# A minibinder for a CGNR zinc finger protein

Our target was a zinc finger CGNR domain-containing protein from Microbacteriaceae.

Target sequence: MTFTLLGEPAAIDLLNTLKTAHTPAVDQLDAPGALAEFWRFQSERDPSITALNAEDTRSLRTLVGALIQAIDEGSAPETPVLTAANTILHAAPVQSYLSVRDGHLHVEYTTTARTAEEATRAKLILSALELSDAAAAGRLRHCPAEDCSQMFIATNAKRRWCTAAGCGNRARVSRHAARARVSTRPTR

Starting binder: MNKLVFKKKYTLKDGREQTISLQLLAPKVYSVDAKVGKERNDKIYQAKEGETDLEDIAKKFKKN

Co-folded model of the target and the binder:
């Protein structure tokens, strides 16, 4: 099974490590090197992100998944989900301060987490919360391909597949095969 | 802040093994990782009032 990272917001990339279109679901983090590859990809995009161990990654995925589900459905998360998320955010409080650049006031925000792991967990929670606008605009989508469970943000209204080269190509090949079957019928 | 507080393997009636782990995320709030082979039953669970035995909590996620 190929481990695939779409490069979506970190919360979506984390959720997508569990392939739920299968029965049973396939946990891509079980593959050798997959956990390290996931975190390396996130850290390359954001150097303040650090790798979490396997247990912490899976618990964060479960929590983030519950938040994304509530956002996608337009519903409130269950109380323990909210409690756990707020505990993570409280461990990584955001401070604001003012700066002057080129004669103009700016508000800067910085995280004061005690550890890189606490900052990372909070960043993943915030990544999930930032999906609310995309969800409300109908841009948070599920890939329509059979046996795919990938979520993505449709920044282009024409984007229908999580990957055009992967899932989009499989659909094109299927339509071609269906047309070929029709073409072999006795016709008019 | 996340702390593994319980982990146990159970032998099911069909002979498969199920591993159930609890991580404490907040007071009385656990991340449950329940796995049989590739099958997962992962959940955020809030312990009820008086529910203090970690194995009793874990057994709520045990397959029969």
């Amino acid at each position: 099974m190929t481990f695939t990272l779409l490069g979506e917001p970190a919360a979506i990339d984390l959720l997508n490590t569990l392939k739920t279109a299968h029965t049973p679901a396939v946990d891509q983090l079980d593959a050798p090197g997959a956990l390290a590859e996931f975190w390396r990809f996130q850290s390359e995009r954001d150097p303040s992100i650090t790798a979490l161990n396997a247990e912490d990654t899976r618990s964060l995925r479960t929590l983030v998944g519950a938040l994304i589900q509530a956002i996608d459905e337009g519903s409130a998360p269950e109380t323990p989900v909210l409690t756990a998320a707020n505990t993570i955010l409280h461990a990584a409080p955001v401070q604001s301060y003012l700066s002057v650049r080129d004669g103009h006031l700016h508000v800067e925000y910085t995280t004061t987490a005690r550890t890189a792991e606490e900052a990372t967990r909070a960043k993943l929670i915030l990544s999930a919360l930032e999906l609310s606008d995309a969800a409300a605009a109908g841009r948070l989508r599920h890939c329509p391909a059979e046996d795919c469970s990938q979520m993505f943000i449709a920044t282009n209204a024409k984007r229908r597949w999580c990957t055009a080269a992967g899932c989009g190509n499989r659909a094109r090949v299927s339509r071609h095969a269906a047309r070929a079957r029709v073409s072999t019928r006795p016709t008019r | 802040m996340n702390k593994l507080v319980f982990k146990k393997k159970y032998t099911l009636k069909d002979g498969r093994e199920q591993t159930i782990s609890l991580q404490l995320l907040a007071p009385k709030v656990y991340s449950v990782d329940a796995k049989v082979g590739k099958e997962r039953n992962d959940k955020i669970y809030q312990a009820k009032e008086g529910e203090t035995d970690l194995e009793d909590i874990a057994k709520k996620f045990k397959k029969n």

Every structure and binding effect you will meet here was computed, and none was measured.

## The central strands and the target helix around S59

We began with Q23R, S31F and E39R. The binder's Q23 had touched target E55 and hydrogen-bonded to D56 and S59, while its S31 lay against target S59 and its E39 against P24. So, this variant versus the starting design: it was predicted to bind more weakly. R23 lost the hydrogen bonds, F31 spread over target R58, S59 and T62, and R39 stayed on P24. Losing those polar contacts may have hurt.

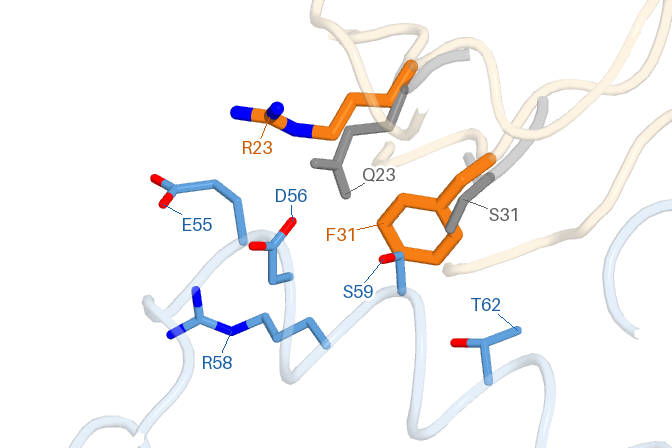
S31F and Q23R near target E55, D56, R58, S59 and T62, with old side chains gray, new ones orange and target residues blue. Throughout, dashed lines are the polar contacts of just the one model drawn; the text counts only contacts that most of the models share.

Next, Q23H alone replaced that same hydrogen-bonding glutamine. It likely favored complex formation, and this variant became the parent, our best design so far. H23 kept the bond to target D56 and rested against E55 and S59. Nearby, binder K7 gained a salt bridge to E55, and binder S31 a hydrogen bond to S59. The compact polar ring probably fitted this patch well.

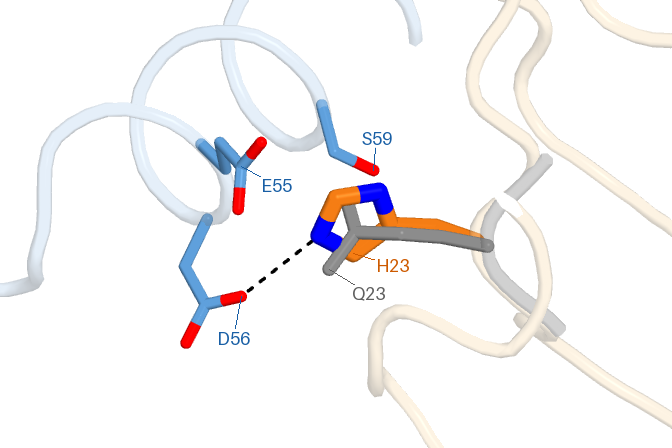
Q23H beside target E55, D56 and S59.

Then came N2E, D42H and K43E. Binder N2 had contacted target I88 and R121, D42 had rested on target T62, and K43 had grazed it. Set against the parent, the variant was a weaker predicted binder. E2 formed a salt bridge with R121 but sat near the like charge of target D56, while H42 hydrogen-bonded to T62. Repulsion may have outweighed the new bonds.

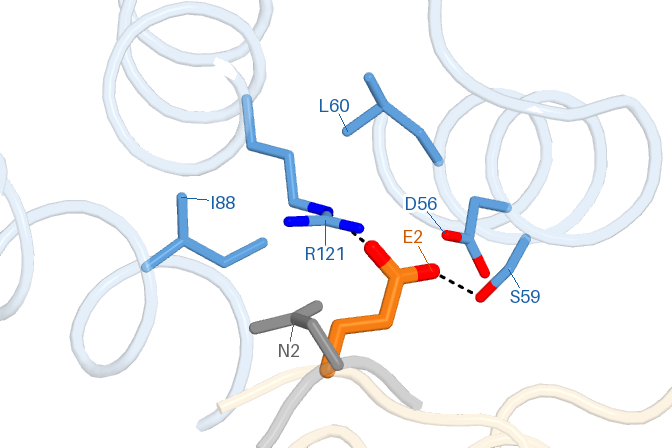
N2E among target D56, S59, L60, I88 and R121.

## The edge strand and target residues P24 to T62

Of the residues replaced in K28R, D42G and K48E, only binder D42 had steadily touched the target, at T62. With these in place, modelled binding was stronger, and all three were carried forward. G42 hardly reached T62, and R28 and E48 made no lasting contact. Binder R40, however, gained a backbone-to-backbone hydrogen bond with target A25. Perhaps glycine let the strand settle, though its effect was never isolated.

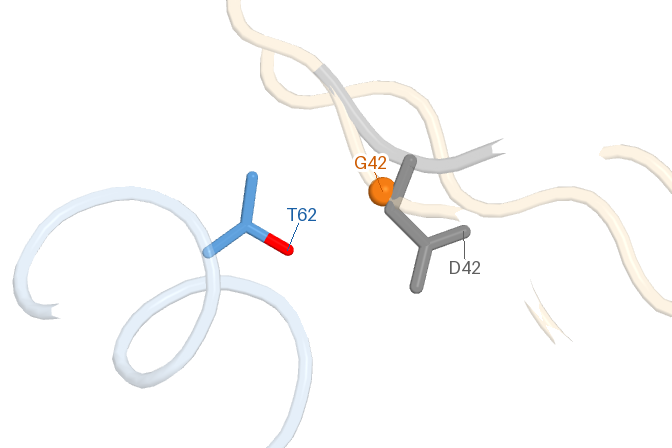
D42G next to target T62.

S31N and R40Y replaced the serine bonded to target S59 and the arginine that formed salt bridges with target D27 and D30. Under this pair, computed affinity fell sharply. Y40 kept the backbone bond and added hydrogen bonds to target T62 and the R58 backbone, but the arginine's salt bridges were gone, and N31 made no bond to S59. Those acidic target residues probably favored a positive partner.

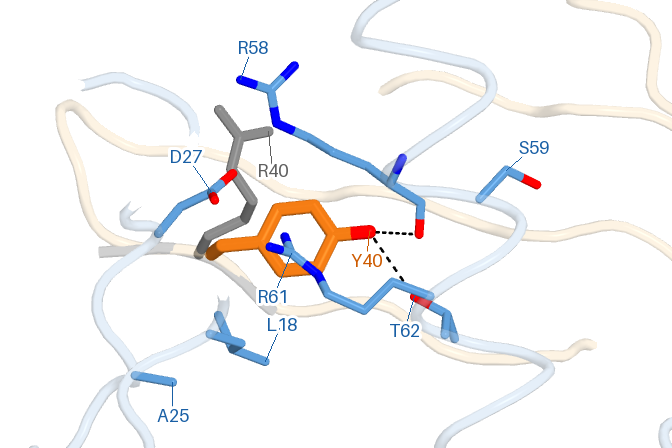
R40Y amid target L18, A25, D27, R58, S59, R61 and T62.

S31A and E39A trimmed the side chains facing target S59 and P24. Predicted affinity stayed about the same, and we kept the parent. Both alanines still touched those partners, and binder H23 picked up a hydrogen bond to S59. The serine's own bond therefore looked dispensable.

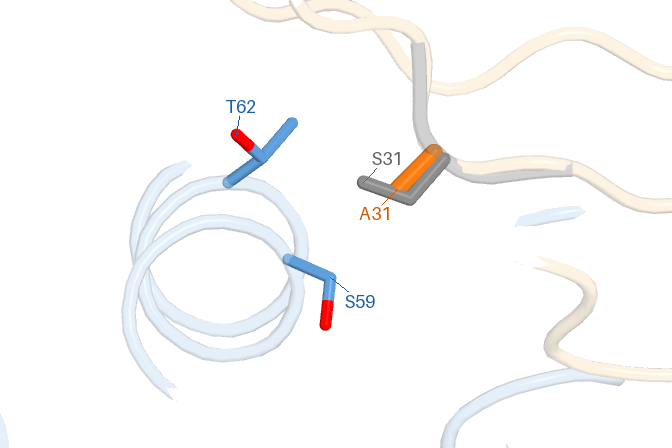
S31A near target S59 and T62.

We turned to E39Y and K43T, where the glutamate had lain on target P24 and the lysine had skimmed T62. So, variant versus parent: the variant was expected to bind more tightly, and it became the new parent. Y39 covered both P24 and V26 of the target, while T43 remained marginal. An aromatic ring on that nonpolar loop was the likelier explanation, though both substitutions came together.

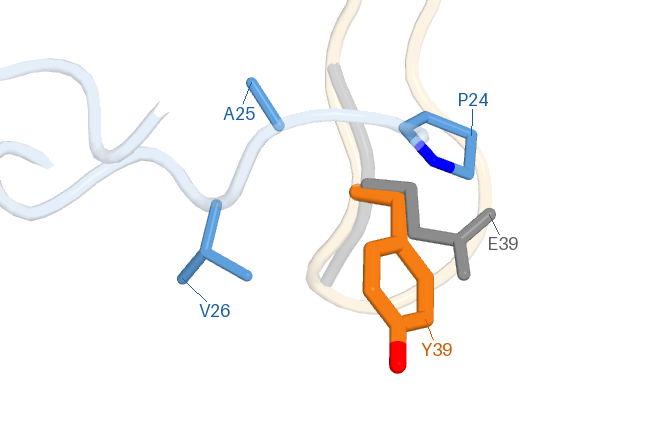
E39Y beside target P24, A25 and V26.

## The nonpolar surface around target L63, P80 and A84

M1I, Y39A and I44A followed. Binder M1 had brushed target T87, Y39 had covered P24 and V26, and I44 had nestled among T62, L63, P80 and V81. The combination likely disfavored complex formation, and heavily. I1 rested on T87, but A39 lost V26 and A44 scarcely reached its neighbors. Stripping nonpolar bulk from two sites probably cost more than I1 could repay.

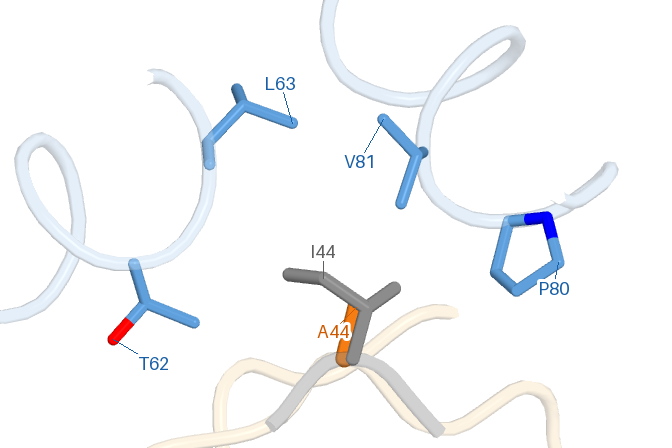
I44A facing target T62, L63, P80 and V81.

T43A shortened a binder side chain that had only skimmed target T62. Set against the parent, this variant was an equivalent predicted binder and was not kept. Alanine touched T62 just as lightly, suggesting that the threonine itself had added little.

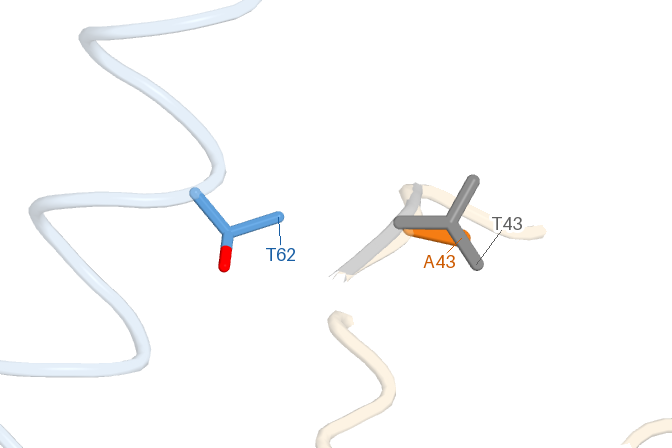
T43A near target T62.

N2R, L25Q and Y39A altered the binder's contacts with target R121, with A84, and with P24 and V26, respectively. With them in place, modelled binding was far weaker. R2 sat near the like charge of R121, Q25 put a polar amide on nonpolar A84, and A39 lost V26. Binder H23 and S31 also lost their hydrogen bonds. Any of these could have contributed.

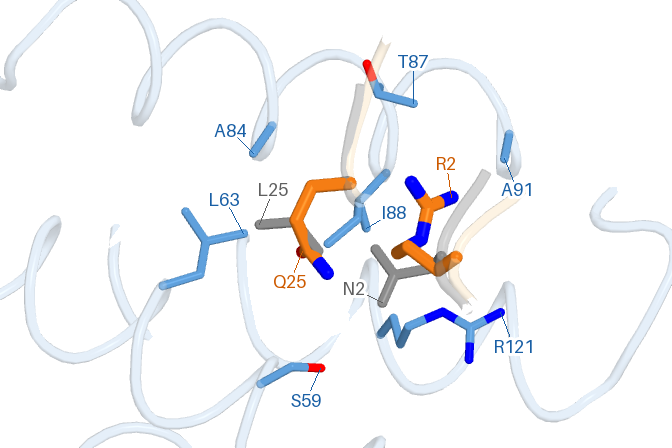
N2R and L25Q near target S59, L63, A84, T87, I88, A91 and R121.

## Light contacts near target R58 and the V26 loop

D33A removed a binder aspartate that had only grazed target R58. Under this single substitution, computed affinity dropped steeply. A33 made no steady contact, and binder S31 lost its bond to target S59, a loss tolerated earlier. The contacts did not explain so large an effect, though the negative charge may have offset nearby arginines.

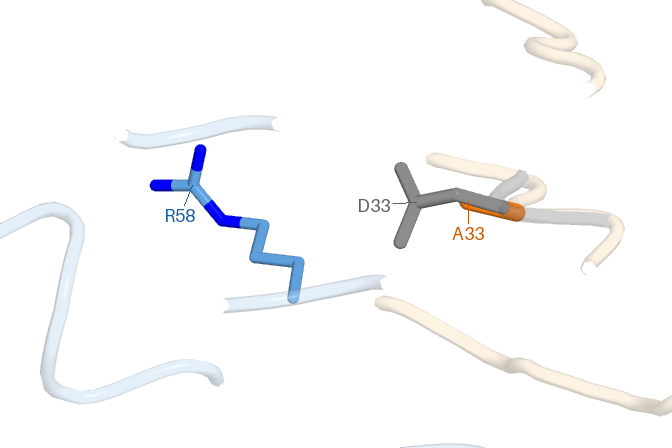
D33A near target R58.

K38M and N41M replaced binder residues that had brushed the target loop, K38 at A25, V26 and D27, and N41 at P24. Predicted affinity held roughly level, so the parent stayed. M38 leaned on V26 and M41 had no regular partner, so the added nonpolar contact apparently bought little.

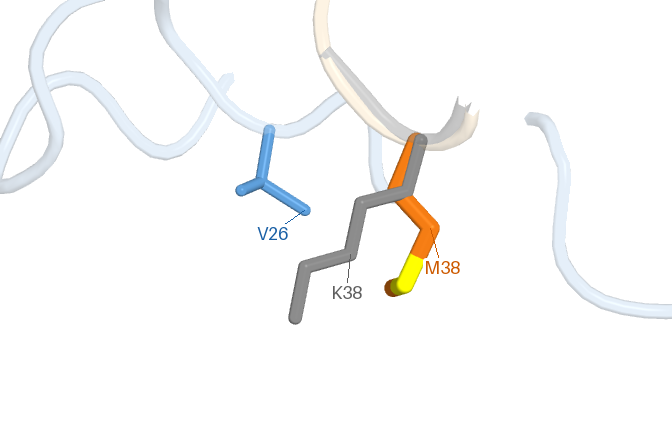
K38M beside target V26.

## The target helices around T87 and D56

In A26E and K35H, binder A26 had lightly touched target T83, A84 and T87, and binder K35 had just reached target D30. So, variant versus parent: the variant was predicted to bind far more weakly. E26 pressed against those same residues and hydrogen-bonded to T87, while H35 lost contact and binder I44 left target P80. A larger, charged side chain may have pried this surface apart.

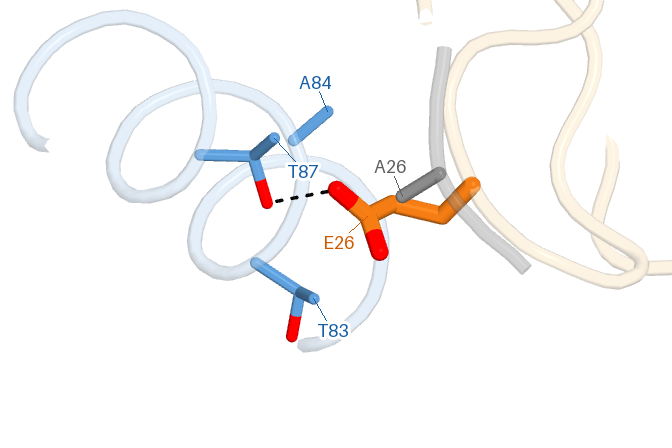
A26E against target T83, A84 and T87.

N2Q, L25R and S31A changed the binder residues touching target R121, A84 and S59, respectively. Together they likely disfavored complex formation by a wide margin. The variant could not be placed reliably on the target, so its contacts were unknown. Since S31A had been tolerated before, I would suspect the charged R25, without ruling out Q2.

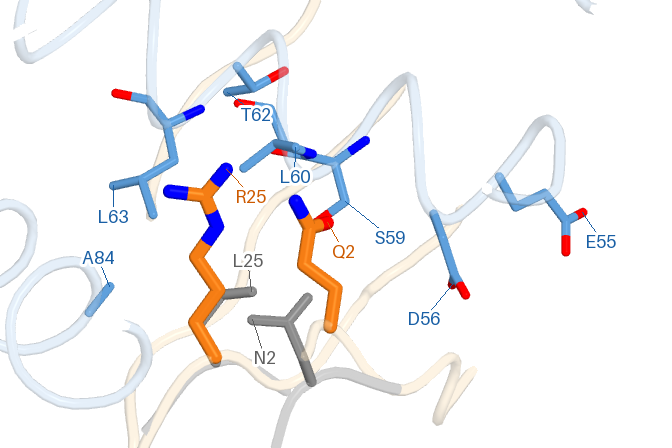
L25R and N2Q, with the variant laid onto the parent's pose, near target E55, D56, S59, L60, T62, L63 and A84.

Now consider H23R, Y39E and Q46E. Binder H23 had bonded to target D56 and touched E55 and S59, Y39 had covered P24 and V26, and Q46 had rested on P80. Set against the parent, the variant was a weaker predicted binder. R23 formed a salt bridge with D56 but approached positive target R121, E39 lost V26, and E46 stayed on P80. Repulsion and the missing ring may both have mattered.

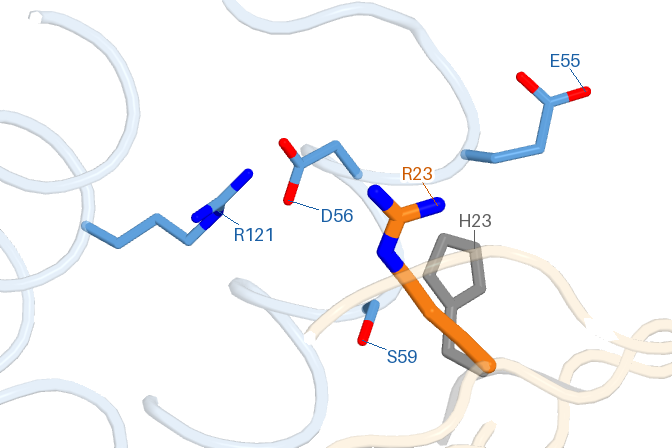
H23R among target E55, D56, S59 and R121.

## The interface as a whole

The best design carried Q23H, K28R, E39Y, D42G, K43T and K48E. Its predicted binding was far better than the starting design's, and its interface was modelled with confidence.

Final binder: MNKLVFKKKYTLKDGREQTISLHLLAPRVYSVDAKVGKYRNGTIYQAEEGETDLEDIAKKFKKN

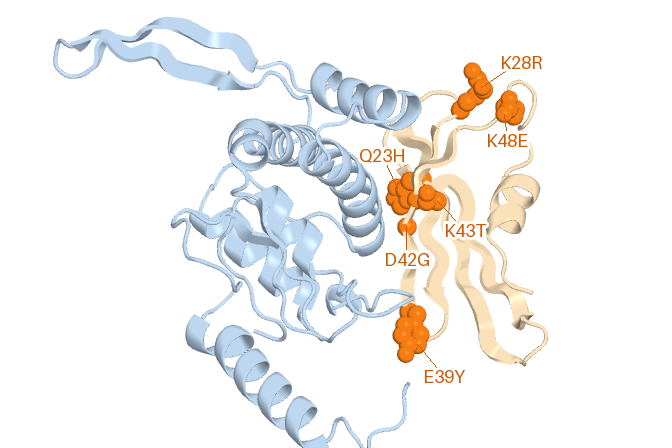
The final complex, with the target pale blue, the binder pale orange and side chains that differ from the start as orange spheres.

So what did this target want? On the polar side, the predictions favored histidine at binder position 23, against target E55, D56 and S59, and a retained aspartate at 33, near target R58. They also favored arginine at 40, paired with target D27 and D30, and a small residue at 31. On the nonpolar side, they favored tyrosine at binder position 39 over target P24 and V26, isoleucine at 44 by L63, P80 and V81, and leucine at 25 with alanine at 26 near A84. Glycine at 42 came with a predicted gain, while 38, 41 and 43 looked tolerant.

The predictions argued against charge at binder positions 2, 25 and 26, arginine at 23, and shrinking 39 or 44. Most of these lessons came from grouped substitutions, so only the preferences for H23 and D33 and the tolerance at 43 rested on single changes.